# Nanobody substitutions at the surface of an Enterococcus DUF6980 domain

The site on this DUF6980 domain-containing protein from Enterococcus posed a mixed chemical problem. Its isoleucines, aromatic rings and proline offered nonpolar surface to cover, but they lay among polar side chains and loop backbone that would need hydrogen-bond partners if buried.

Target sequence: MTDKYCCIQFEKFVTNSKNEFINTNKLIYHDERFDEYGIIIHDGGQSYITITHCPWTGEKLPESKKDQWFDELEKLGFEDPISEYEEIPEEYKSAKWMKSKNK

Starting nanobody (VHH): QVQLQESGGGLVQPGGSLRLSCAASGRIDGFYLSSWFRQAPGKEREFVAVAISGTDRTFYADSVQGRFTVSRDDAKNTVYLQMNSLKPEDTAVYYCAINEISSGGSVTTYWGQGTQVTVSS

All structures and binding outcomes here were computed, and no affinity measurement supports them. Residues are numbered sequentially along each chain, not by an antibody scheme. Each variant was built on and compared with the template, meaning the best design up to that point, which changed only where stated.

## CDR3 and its neighbors along target residues 49–57

With T109->I, predicted binding stayed put. In CDR3, threonine and isoleucine alike only grazed target P55, so the more hydrophobic side chain found no new surface. Binder L33 also lost its packing against that proline.

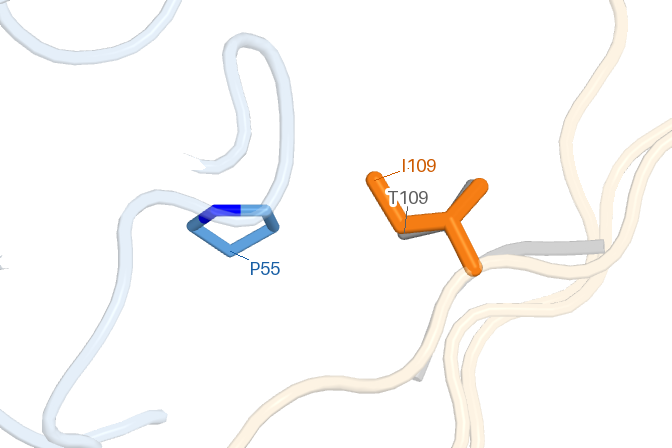
T109->I beside target P55, with the old side chain in gray, the new one in orange and target residues in blue, as in all close-ups. Each close-up shows one of several predicted models, with close polar atoms joined by dashes; the text counts only contacts that most of the models share.

Applied to the template, N99->T disfavored binding in the model. This CDR3 asparagine had packed against target P55 and hydrogen-bonded to its backbone. The shorter threonine may have served that role less well in this setting, but the variant could not be placed reliably enough to tell.

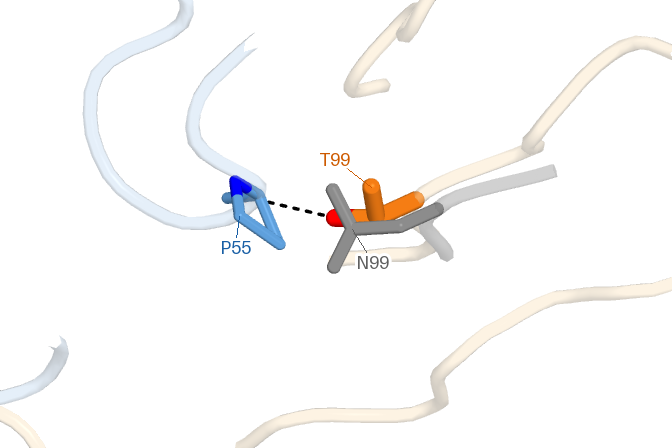
N99->T beside target P55.

As for L33->A + G104->D + G105->L, the binder was predicted to bind far worse. L33 in CDR1 had covered target I39 and P55. In CDR3, G104 had brushed target T52, while G105 had hydrogen-bonded to it, including a backbone-to-backbone bond. The variant had no dependable binding geometry, and the cost of trimming the leucine could not be separated from that of enlarging the glycines.

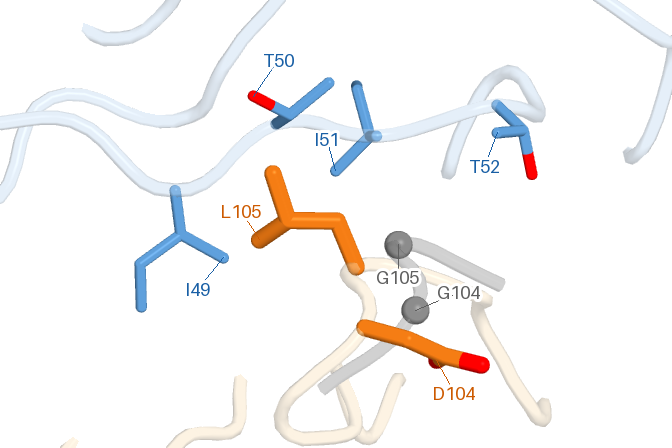
G105->L and G104->D, overlaid on the template's pose, with target I49, T50, I51 and T52.

Carrying F31->G + F59->L + G105->R, the binder formed a much weaker predicted interaction than the template. F31 in CDR1 had rested on target I39 and I49, and F59 in CDR2 on target F13 and T24 through L27. Both rings were removed and the glycine at target T52 became bulky and charged. With the resulting pose uncertain, no single substitution could be blamed.

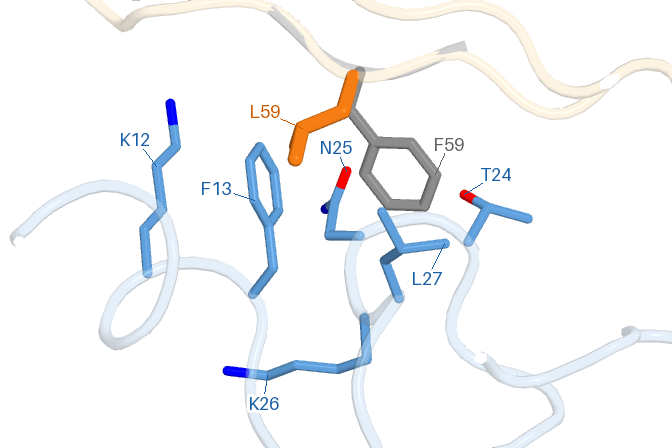
F59->L, overlaid on the template's pose, with target K12, F13, T24, N25, K26 and L27.

In terms of predicted binding, L33->A + G105->S + V107->I was a step backward. Besides shortening L33 and adding a small side chain opposite target T52, it enlarged the CDR3 valine that had packed against target I51 and H53. The model gave no trustworthy arrangement from which to read the new contacts.

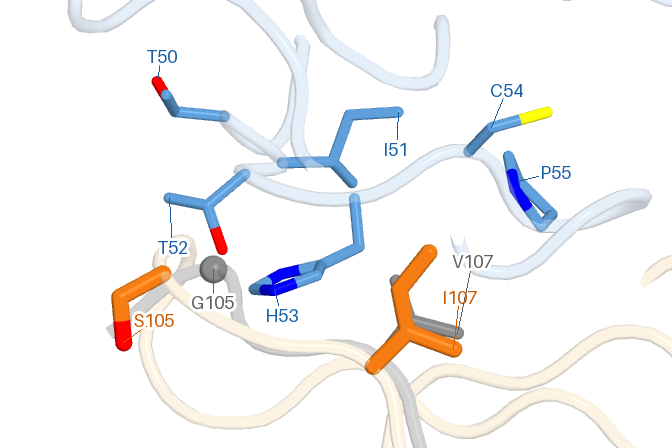
V107->I and G105->S, overlaid on the template's pose, with target T50 through P55.

With G105->R alone, predicted binding went down, and the binder's placement became uncertain. Glycine can adopt backbone angles and approach distances that other residues cannot, and its hydrogen bonds to target T52 plausibly relied on that freedom.

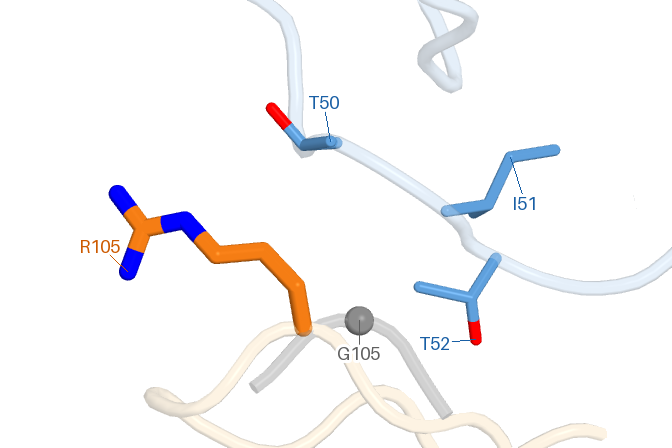
G105->R beside target T50, I51 and T52.

Applied to the template, I52->M + G105->P + T109->M strongly disfavored modelled binding. Binder I52 in CDR2 had packed on target L27, and binder T109 had scarcely reached target P55. Proline restricts the backbone and lacks an amide hydrogen, so it could have disrupted the pairing with target T52. No credible pose emerged, however, and the methionines may also have contributed.

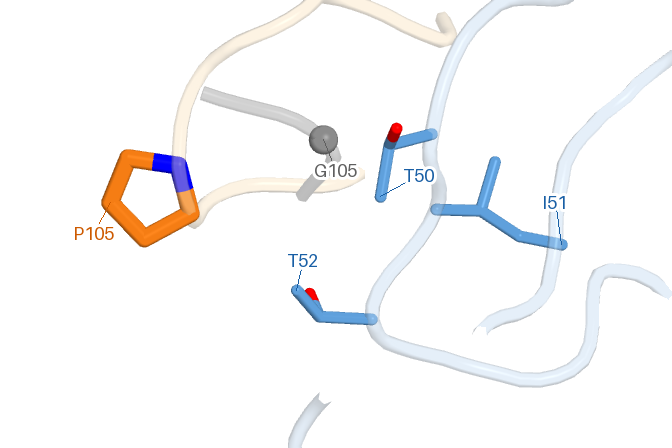
G105->P, overlaid on the template's pose, with target T50, I51 and T52.

## CDR2 near target L27, I41 and H42

As for D56->G, the binder was predicted to bind far better, and this variant became the template. Neither residue at this CDR2 position held a steady contact with the target. Nearby, binder I52 left target L27 and packed against target I41 and H42. The effect therefore seemed indirect: added flexibility, or removal of a negative charge, may have let the loop settle differently.

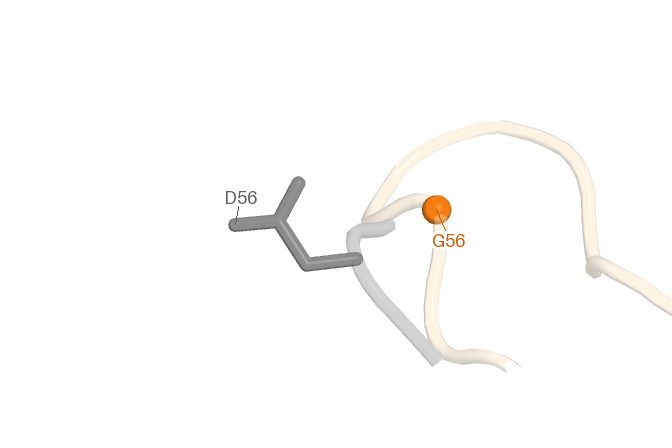
D56->G, with no target residue close enough to be drawn.

## CDR3 and CDR1 around target H53 to T57

Carrying N99->T, the binder formed a predicted interaction that roughly matched that of the new template. The asparagine's hydrogen bond to the backbone of target P55 gave way to a glancing contact. Since the same substitution had been unfavorable in the starting design, its cost appeared to depend on the rest of the binder.

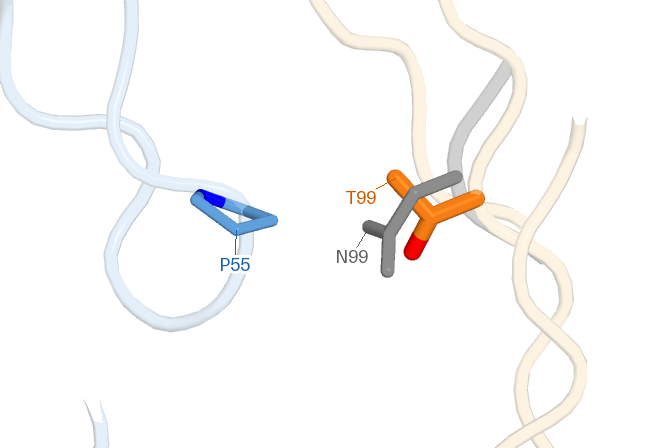
N99->T beside target P55.

In terms of predicted binding, V107->T was a step backward. Valine had packed against target H53, whereas threonine hardly touched it, and binder R57 lost its hydrogen bond to target H42. The two side chains are similar in shape, which suggested that this spot preferred a methyl group to a hydroxyl.

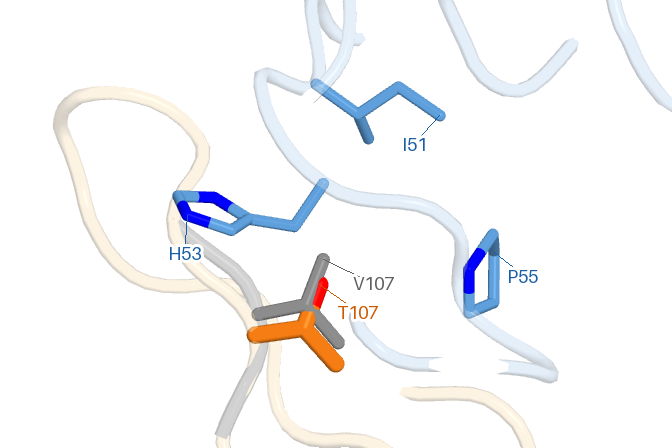
V107->T beside target I51, H53 and P55.

With S102->P, predicted binding fell sharply and no reliable pose remained. This CDR3 serine had no steady target contact, so its own contacts offered no explanation. Proline may have distorted the loop that presented binder I101 and G105 to the target.

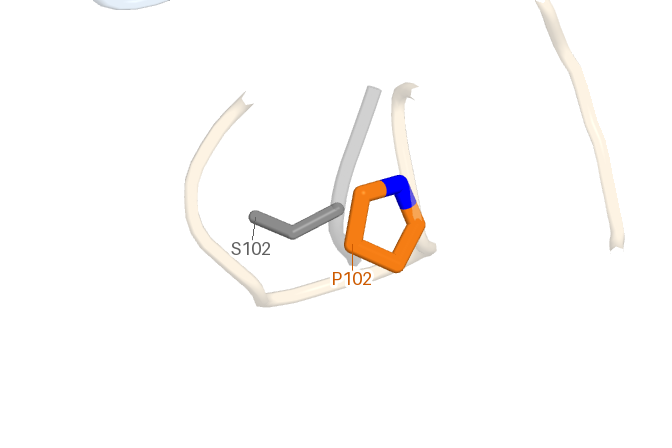
S102->P, overlaid on the template's pose, with no target residue close enough to be drawn.

Applied to the template, S34->N + N99->T + T109->I favored binding in the model, and all three substitutions were carried forward. Binder T99 hydrogen-bonded to the backbone of target P55 and packed against that residue. Binder I109 reached past the proline to pack on target W56 and T57. Position 34 in CDR1 made no steady contact before or after, but its neighbors both engaged target W56, L33 by packing and S35 by a hydrogen bond. Binder I52 also regained target L27.

In exchange, framework F47 lost contact with target W56, and the backbone of binder Y60 lost a hydrogen bond to target K12. Neither N99->T nor T109->I had helped alone on earlier templates, and S34->N was never tested alone, so the gain could be credited only to the combination.

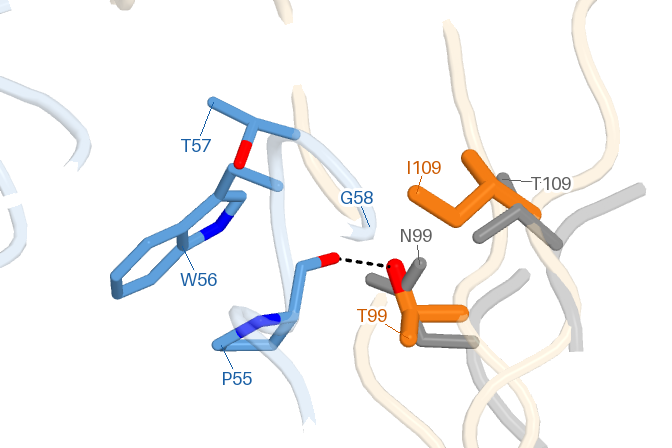
T109->I and N99->T beside target P55, W56, T57 and G58.

## Target T52 and the hydrophobic patches around I39 and F13

As for G105->R on this template, the binder was predicted to bind far worse. Arginine kept a hydrogen bond from its backbone to target T52 but lost the backbone-to-backbone one. Binder I101 moved from target I51 to I49, binder S106 packed on target H53, and binder L33 and S35 both lost target W56. Accommodating the side chain appeared to shift CDR3, with effects reaching CDR1.

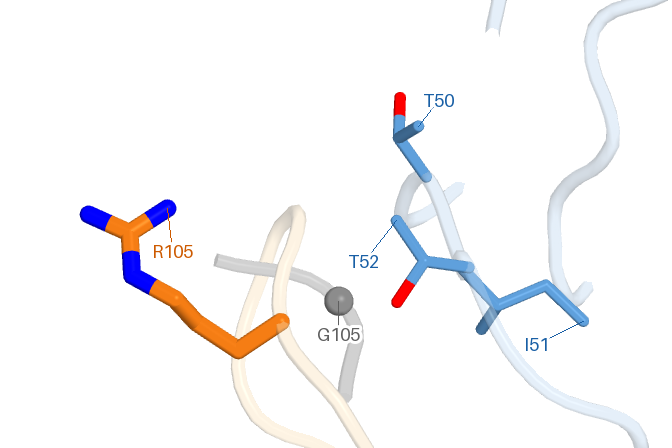
G105->R beside target T50, I51 and T52.

Carrying F31->P, the binder formed a predicted interaction about as strong as the template's, and the substitution was not retained. Proline kept the packing on target I49 but lost I39, while binder V50 gained contact with target W56. A small nonpolar ring seemed sufficient at this CDR1 position.

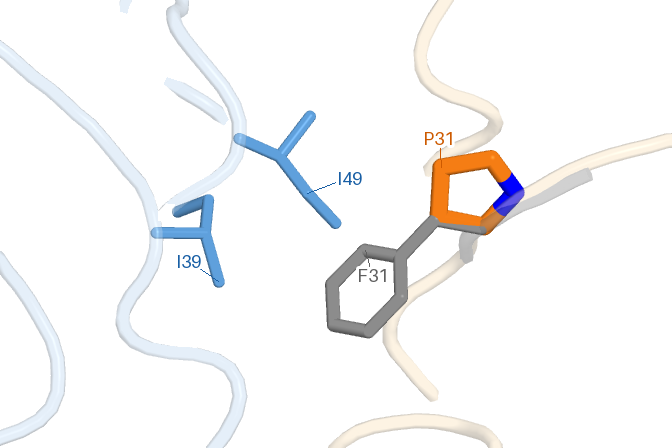
F31->P beside target I39 and I49.

In terms of predicted binding, F31->M + L33->V + F59->L was a large step backward. Binder M31 preserved the contacts with target I39 and I49. Binder V33, however, only skimmed target P55, where leucine had packed on I39, P55 and W56. Binder L59 kept target F13 and N25 but gave up K26, L27 and H42.

Binder I52 also lost target I41 and H42, and binder I101 lost target I51, although binder R57 gained a hydrogen bond to the backbone of target K26. Reduced coverage at positions 33 and 59 was the likeliest cause, but neither substitution was isolated.

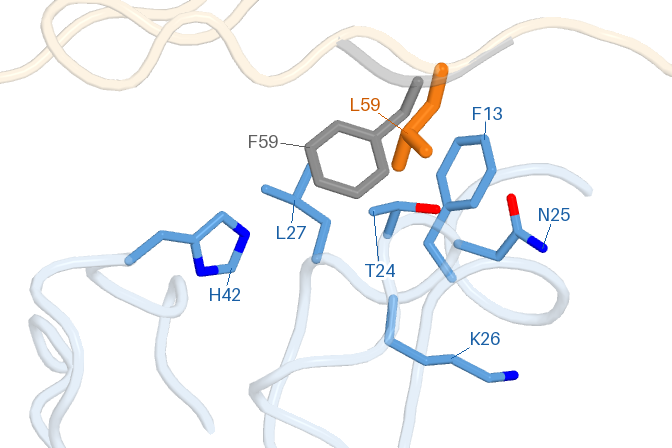
F59->L beside target F13, T24, N25, K26, L27 and H42.

With G105->D, predicted binding dropped steeply, and the binder could not be positioned with any certainty. An acidic side chain thus fared poorly opposite target T52, as the basic one had. This pointed to a need for glycine's size or backbone freedom rather than a preference for either charge.

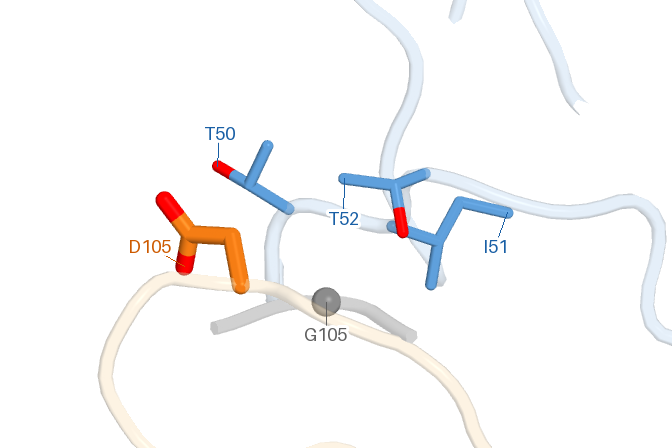
G105->D beside target T50, I51 and T52.

## The resulting interface

The best design overall carried S34->N + D56->G + N99->T + T109->I. It was predicted to bind far better than the starting nanobody, with a confidently modelled interface.

Its sequence: QVQLQESGGGLVQPGGSLRLSCAASGRIDGFYLNSWFRQAPGKEREFVAVAISGTGRTFYADSVQGRFTVSRDDAKNTVYLQMNSLKPEDTAVYYCAITEISSGGSVTIYWGQGTQVTVSS

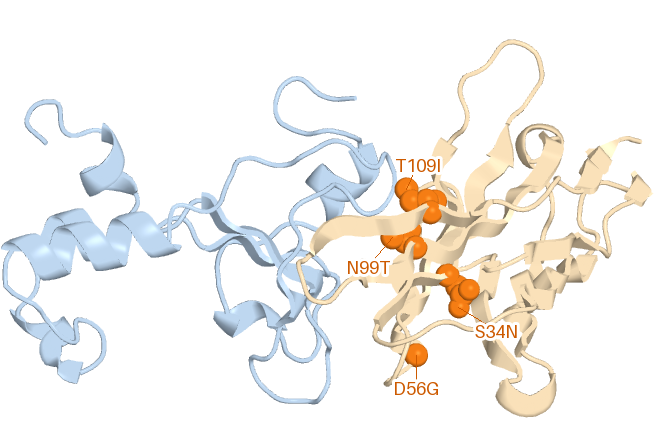
The whole final complex, with the target in pale blue, the binder in pale orange and the side chains that differ from the start as orange spheres.

The predictions favored a binder that laid CDR3 backbone against target T52, with glycine at position 105 and a further hydrogen bond from the backbone of S106. Nonpolar side chains flanked this pairing: binder I101 on target I39 and I51, and binder V107 on target H53. Target P55 to T57 were met by binder L33, F37 and I109, with hydrogen bonds from binder S35 and T99. Position 31 accepted either phenylalanine or proline against target I49.

On the other side, binder F59 spanned target F13, N25 to L27 and H42, while binder I52 covered target L27, I41 and H42. Binder T55 and R57 hydrogen-bonded to the target I41 backbone and to H42, respectively. The framework added F47 on target Q9 and F13, and a salt bridge from D62 to target K12. Glycine was strongly favored over aspartate at binder position 56, despite making no steady contact.

The predictions argued against replacing binder G105, placing proline at 102 or putting a polar threonine at 107. They also disfavored smaller side chains at 33 and 59, although that evidence came only from combined substitutions.